User: The target is the archaeal UPF0201 protein E6H16_10475, from Candidatus Bathyarchaeota: MTDSGSDNILVEAVVEVRPSEDIEKVKTALSKVITGPIDIVETGQNRFNLRMRSNQRSSLDKLKMIIQRDRIRTAARAVLNRHIEGETLEVYLNKQVAYAGHVSFSQPEGESPLGPIRLVIRSSNLNNVVNWLTSGS

The starting nanobody is: QVQLVESGGGLVQAGGSLRLSCAASGIIFSNYIMAWYRQDPGKQRALVARITDADSTYYDDSVKGRFTISRDNAKNTVHLQMNSLKPEDTAVYYCNALNTRTSETYWGQGTQVTVSS

Structure prediction before any mutation:
């Protein structure tokens, strides 16, 4: 851990739960890649968003571990850097791959019929965050 | 401490009915999505029916029209009325409570339903 709780980072992850989906499985998928309190917002009749918000870099520890374990650091860094706009980084993760304990970056729509995990990271120093996420230590 | 206790399971002939009950303690029921799951021998638990804190319901296709989930927030109970039972409904049925604010999940110990042909 290179930074204290004064990291000036905001992390938000959101994933949709369709009516036919098992909330427990979608919650598991989200929890495989992030850490933190998750709330559930009903967005329609038996449709939900699972949402995690955190101001701690450590909420990304599981994601960092998967990137290192699966040896995708260079590819992940390229994807993450490409999606920085100002102080906001927005990427999408395949929900089914996350459930299996892996990471696959996906398109915002159209790639999976059940929708992706939307990950947004805001920081005044996103380069440092991306370097940390994709480092070997 | 959150506890969920299922009751109402048993042996019934095909075409019969059972009413499962789940009594919850240690929670404020209105903050929870309640559900029934079942576990077939050798398989993972599968969602059967769900009722939200706004009383919206969902049913798996295999039980739609035959099963009805309901909740009584004053008594902290949820029920599953199971009609027109089939042998393939044989399973252990679990009550599930999911906190909408924290996503914390609680499970009961399960109640066996056996439907004979």
């Amino acid at each position: 851990m290179t930074d204290s709780g004064s990291d000036n980072i905001l992390v938000e992850a959101v994933v949709e739960v369709r009516p036919s989906e098992d909330i427990e499985k979608v919650k598991t998928a989200l929890s495989k890649v992030i850490t933190g309190p998750i709330d559930i917002v009903e967005t329609g009749q038996n449709r939900f968003n699972l949402r995690m918000r955190s101001n701690q870099r450590s909420s990304l520890d599981k994601l960092k571990m998967i990137i290192q374990r699966d040896r995708i650091r260079t590819a992940a860094r390229a994807v993450l850097n490409r999606h920085i706009e100002g102080e906001t980084l927005e990427v999408y993760l395949n929900k089914q791959v996350a459930y299996a304990g892996h990471v696959s970056f996906s398109q915002p729509e159209g790639e999976s019929p059940l929708g992706p995990i939307r990950l947004v990271i805001r920081s005044s120093n996103l380069n440092n965050v991306v370097n940390w996420l994709t480092s070997g230590s | 401490q959150v506890q969920l206790v299922e009751s109402g399971g048993g042996l019934v002939q095909a075409g019969g009915s059972l009413r499962l009950s789940c009594a919850a303690s240690g929670i404020i029921f209105s903050n929870y999505i309640m559900a029934w799951y079942r576990q077939d021998p050798g398989k993972q638990r599968a969602l059967v029916a769900r009722i939200t804190d706004a009383d919206s319901t969902y049913y798996d296709d295999s039980v739609k029209g035959r099963f009805t989930i309901s909740r009584d927030n004053a008594k902290n109970t949820v029920h599953l009325q199971m009609n027109s039972l089939k042998p393939e409904d044989t399973a252990v049925y679990y009550c599930n409570a999911l906190n909408t604010r924290t996503s914390e999940t609680y499970w009961g110990q399960g109640t066996q339903v056996t439907v004979s042909s």

Where do they meet?

Reply: The site spans the target's loop around Pro19 to Asp22, a helix bearing Ile23, Glu24 and Lys27, and strand and loop residues between Ile38 and Phe48. All structures and binding effects here are a prediction model's plausible guesses, not measurements. Numbering is sequential along each chain, not an antibody scheme. Each step modifies the parent sequence, meaning the best design so far.

User: What does T52Y do?

Reply: Thr52 in CDR2 hydrogen-bonds to target Glu42 and rests against it and Phe48. Predicted affinity falls sharply with tyrosine. No reliable pose emerges, possibly because the ring is too bulky here.

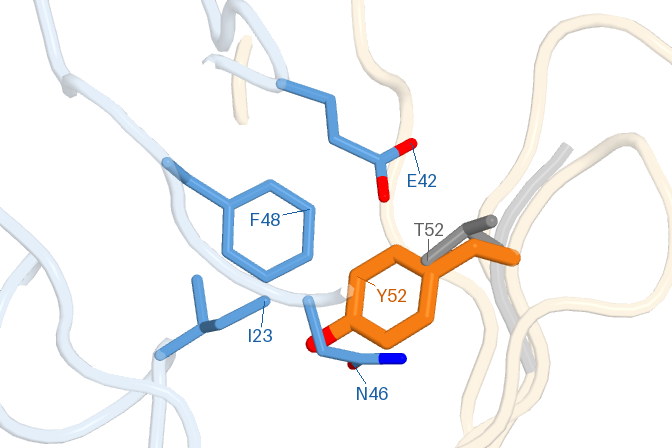
T52Y overlaid on the parent pose near Glu42 and Phe48, with the old side chain gray, the new one orange and target residues blue. The close-ups each come from a single predicted structure, whose polar contacts are dashed; the discussion ignores those that don't recur across predictions.

User: And T100I, in CDR3?

Reply: Thr100 shares a backbone hydrogen bond with target Ile40. The calculation strongly disfavors this replacement and cannot place the binder confidently. The backbone contact alone doesn't explain why.

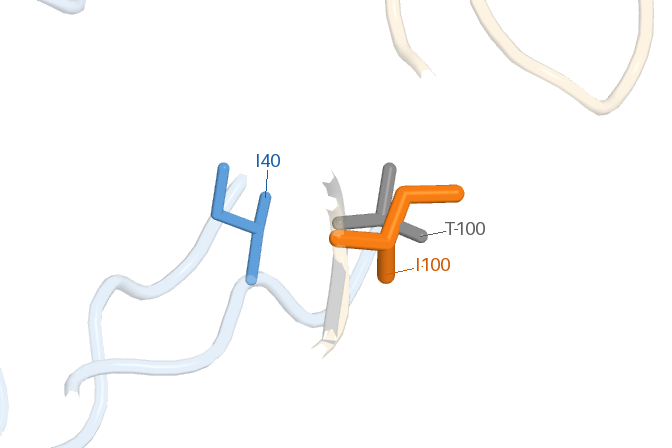
T100I beside target Ile40.

User: What about T100E?

Reply: Starting from the same backbone pairing with Ile40, predicted binding is greatly reduced. The pose is uncertain; a negative charge may sit poorly near target Asp39 and Glu42.

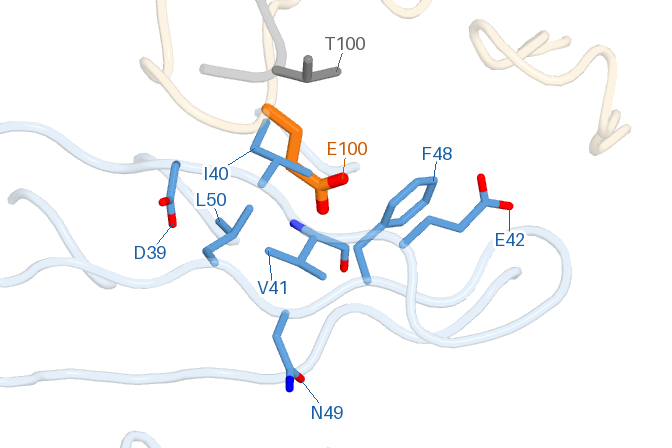
T100E overlaid on the parent pose near target Asp39, Ile40 and Glu42.

User: How does S103A fare?

Reply: Ser103 lies against target Ile38 and Ile40, and its backbone hydrogen-bonds to Lys27 and Ile38. The predicted effect is strongly negative, with no dependable pose. Alanine could make those backbone bonds too, so the hydroxyl may help shape CDR3.

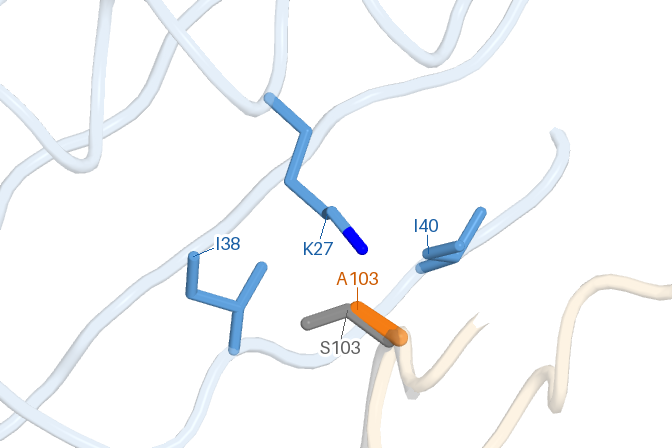
S103A with target Lys27, Ile38 and Ile40.

User: What happens with Y58R?

Reply: Tyr58 in CDR2 sits against target Pro19, Ser20 and Asn46. Predicted affinity falls. Arginine still touches Asn46 and bonds to Pro19's backbone, but gives up the packing against Pro19 and Ser20, while binder Arg50 loses its own bond to Pro19. Tyrosine's ring probably fits this loop more closely.

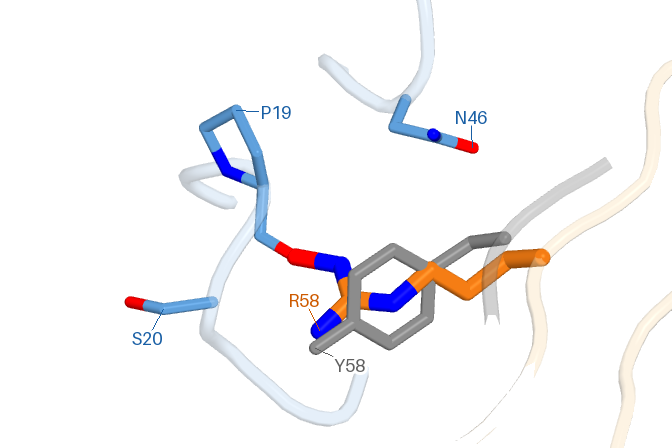
Y58R with target Pro19, Ser20 and Asn46.

User: And nearby, S56G?

Reply: Ser56 hydrogen-bonds to target Asn46 through both backbone and side chain. Predicted binding is reduced. Glycine only grazes Asn46, and binder Tyr58 loses its packing there too, suggesting that serine steadies this patch.

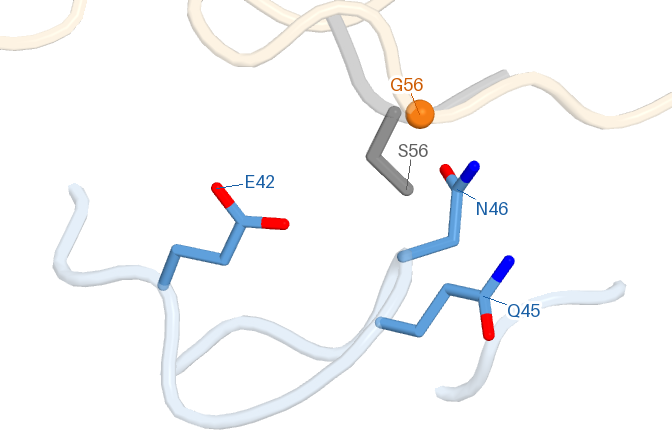
S56G near target Glu42, Gln45 and Asn46.

User: What does E104W do?

Reply: Glu104 in CDR3 has only marginal contact with target Lys27. Tryptophan is strongly disfavored by the calculation, leaving no trustworthy pose. So faint a contact explains little, though added bulk or lost charge could matter.

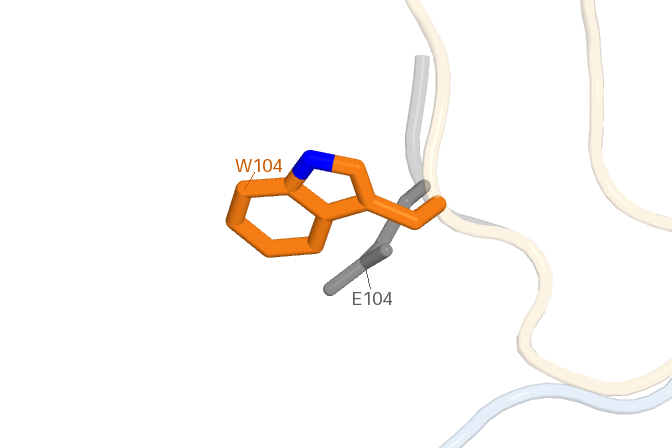
E104W, with no target residue close enough to draw.

User: How about R50L?

Reply: Arg50 in CDR2 hydrogen-bonds to target Asn46 and the backbones of Pro19 and Glu21, and leans on Ile23. Predicted affinity drops steeply, and the binder's placement becomes unclear. Leucine's side chain cannot donate hydrogen bonds, so an anchor is probably lost.

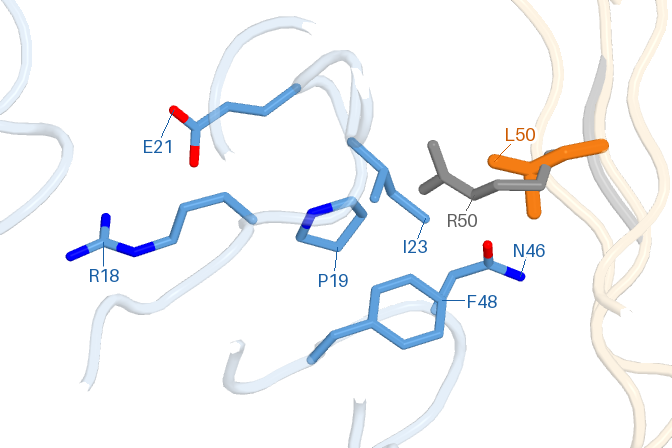
R50L overlaid on the parent pose near target Pro19, Glu21, Ile23 and Asn46.

User: What about T105S?

Reply: Thr105 in CDR3 hydrogen-bonds to target Glu24 and Lys27 and presses against Glu24. Predicted binding is greatly improved, and this becomes the parent sequence. Serine keeps both bonds without that packing. Dropping the methyl may ease crowding, although the contacts hardly explain so large a gain.

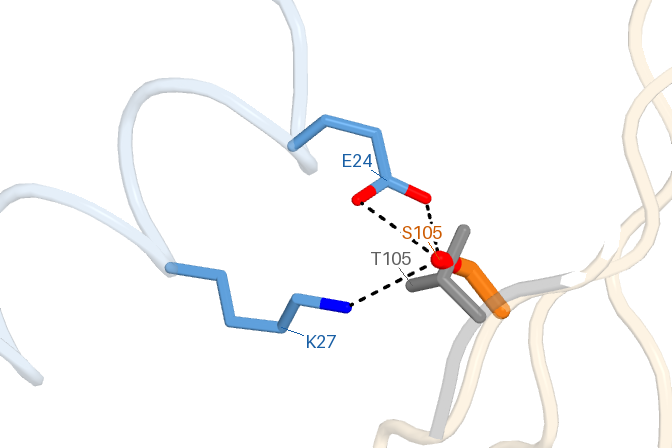
T105S with target Glu24 and Lys27.

User: What comes of Y58W+R101H+T102S?

Reply: Tyr58 covers target Pro19, Ser20 and Asn46; Arg101 skims target Ile38 and Asp39, and Thr102 skims Ile38. The predicted effect is strongly negative. Tryptophan trades packing against Pro19 for a bond to its backbone, while His101 and Ser102 stay peripheral. Binder Arg50 and Ser56 each lose a bond to Asn46. The larger ring may disturb that network, but this step doesn't isolate it.

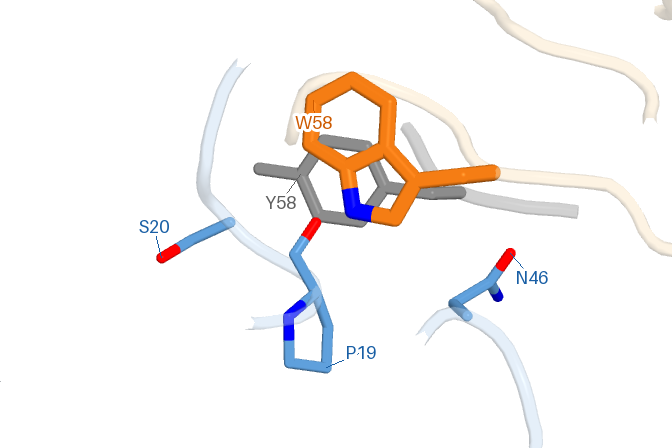
Y58W with target Pro19, Ser20 and Asn46.

User: And L98S+R101Y+T102I?

Reply: Leu98 in CDR3 nestles against target Ile23 and Ile40, while Arg101 and Thr102 scarcely reach the target. Predicted binding is much reduced, with no credible pose. Losing leucine's hydrophobic contact is a plausible cause, though any of the three could contribute.

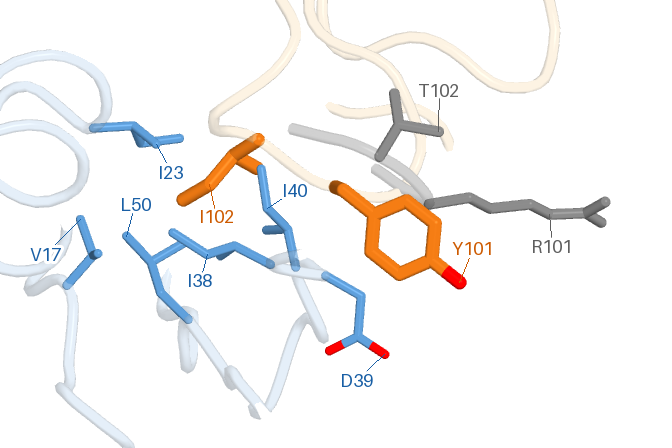
R101Y and T102I overlaid on the parent pose near target Ile38, Asp39 and Ile40.

User: How does L98P+N99A+R101K fare?

Reply: This replaces the same leucine, along with Asn99, which brushes target Ile40, and the peripheral Arg101. The calculation heavily disfavors the combination and settles on no clear pose. Proline might both remove packing and distort CDR3, but its share cannot be separated.

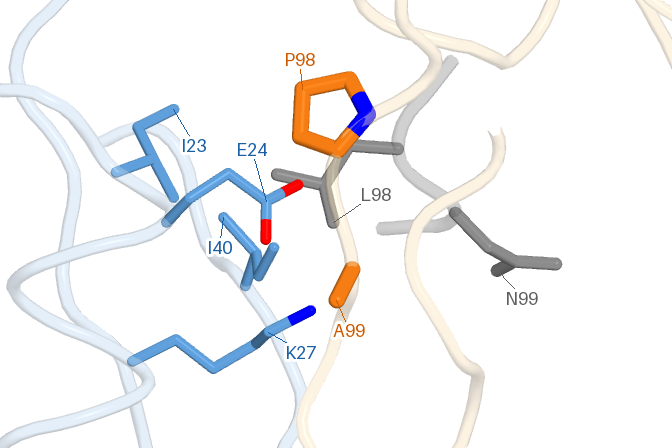
L98P and N99A overlaid on the parent pose near target Ile23, Glu24, Lys27 and Ile40.

User: What does T100I do with Ser105 in place?

Reply: Thr100 still pairs with target Ile40's backbone. Predicted affinity falls, so threonine stays. Isoleucine keeps that bond, leaving the loss unexplained by the contacts.

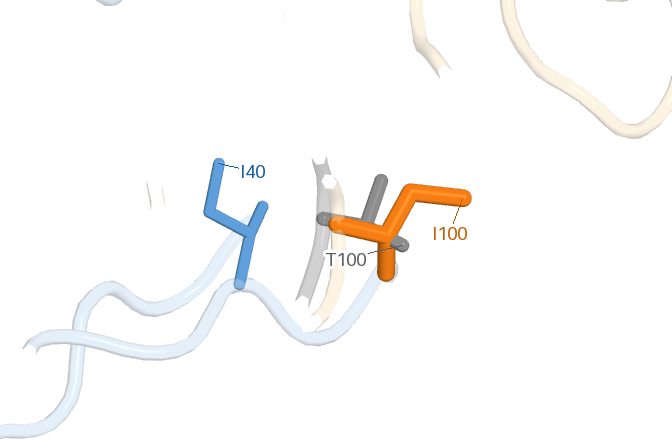
T100I beside target Ile40.

User: What about D53T+A54E+T57S, in CDR2?

Reply: Asp53 sits near the like-charged target Glu42, Ala54 has no steady contact, and Thr57's backbone bonds to target Asn46. The predicted effect is positive, and all three enter the parent sequence. Thr53 and Ser57 make only slight contact, while Glu54 rests against Glu42. Binder Thr52 and Ser56 gain packing against target Asn46 and Gln45, respectively. Removing Asp53 may relieve repulsion, but Glu54 brings another acid close, so a better loop fit is also plausible. No single replacement can be credited.

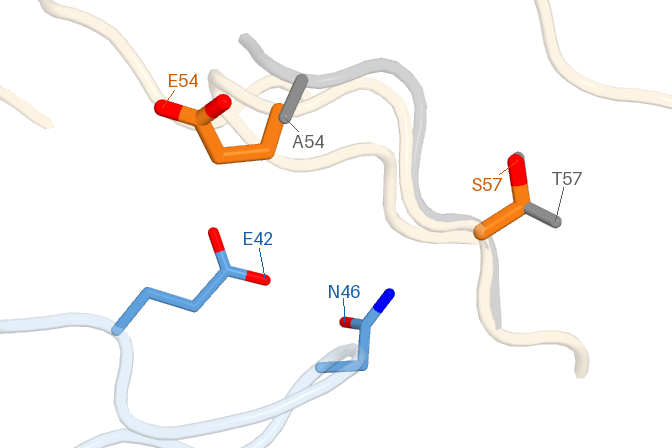
A54E and T57S with target Glu42 and Asn46.

User: And T100I on this parent sequence?

Reply: Thr100 again has its backbone bond to target Ile40. Predicted binding is essentially unchanged, and the replacement is not kept. The bond persists, and binder Ser103 gains contact with target Lys27. The cost of isoleucine apparently depends on the rest of the binder.

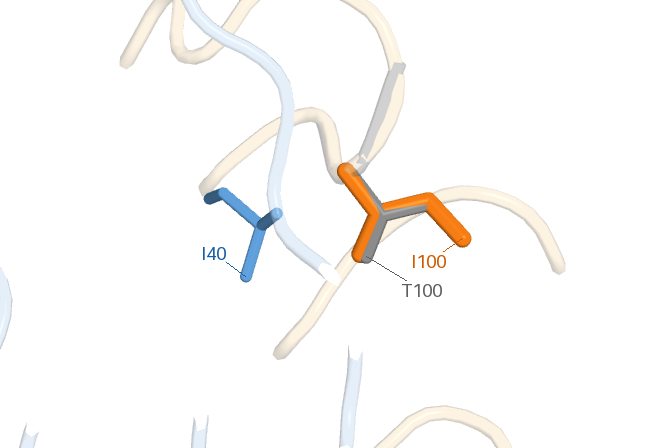
T100I next to target Ile40.

User: What does T52S do?

Reply: Thr52 now hydrogen-bonds to target Glu42 and touches Glu42, Asn46 and Phe48. Predicted affinity rises, and serine is carried forward. It keeps the Glu42 bond and Phe48 contact while shedding the other packing. Elsewhere, binder Thr100 gains packing against Ile40, and binder Glu54's charge now lies close to Glu42. A compact hydroxyl side chain probably fits best, consistent with tyrosine's poor showing.

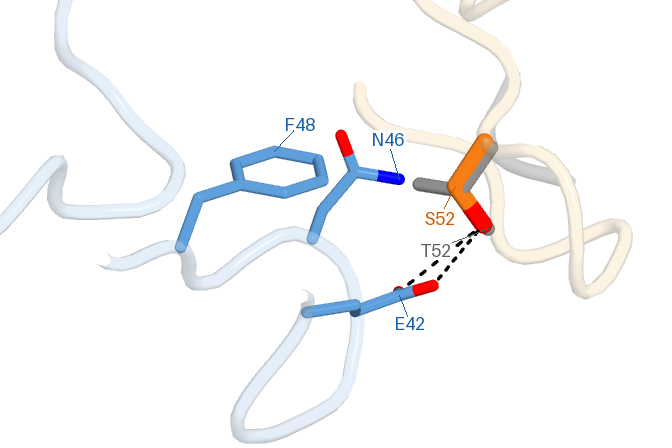
T52S with target Glu42, Asn46 and Phe48.

User: Which design is best overall?

Reply: The one carrying T52S+D53T+A54E+T57S+T105S, which has a confidently modelled interface and greatly improved predicted binding over the start: QVQLVESGGGLVQAGGSLRLSCAASGIIFSNYIMAWYRQDPGKQRALVARISTEDSSYYDDSVKGRFTISRDNAKNTVHLQMNSLKPEDTAVYYCNALNTRTSESYWGQGTQVTVSS

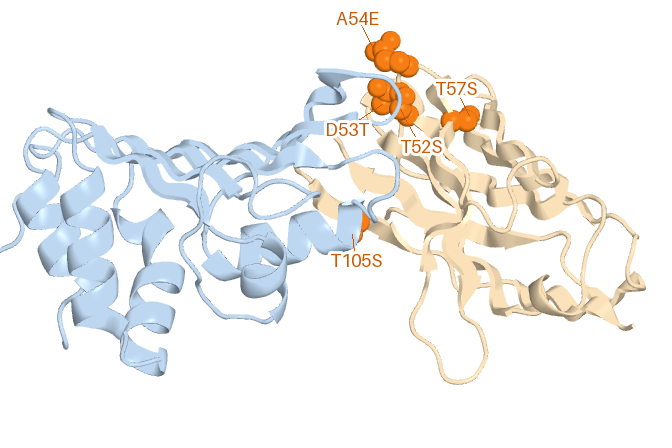
The final complex, with the target pale blue, the binder pale orange and side chains differing from the start as orange spheres.

User: What does this target want from a binder?

Reply: At the target's Pro19 loop and Asn46, the predictions favor hydrogen bonds from Arg50 and Ser56, with Tyr58's ring alongside. Binder Leu98 covers the hydrophobic target residues Ile23 and Ile40, while Thr100 and Ser103 pair with the backbones of target Ile40 and Ile38. Small hydroxyl side chains are favored beside the charged residues: Ser52 at target Glu42, and Ser105 at Glu24 and Lys27. Thr53, Glu54 and Ser57 are favored as a group.

The final model also has binder Ile33 against target Phe48, Tyr37 bonded to Asp22, and Asn96 and Trp107 at Glu24, though no step tests these.

The predictions argue against large aromatics at binder positions 52 and 104, glutamate at 100, arginine at 58, and stripping the polar groups from 50, 56 or 103. Combinations that replace Leu98 or Tyr58 are also disfavored, and isoleucine at 100 is neutral at best.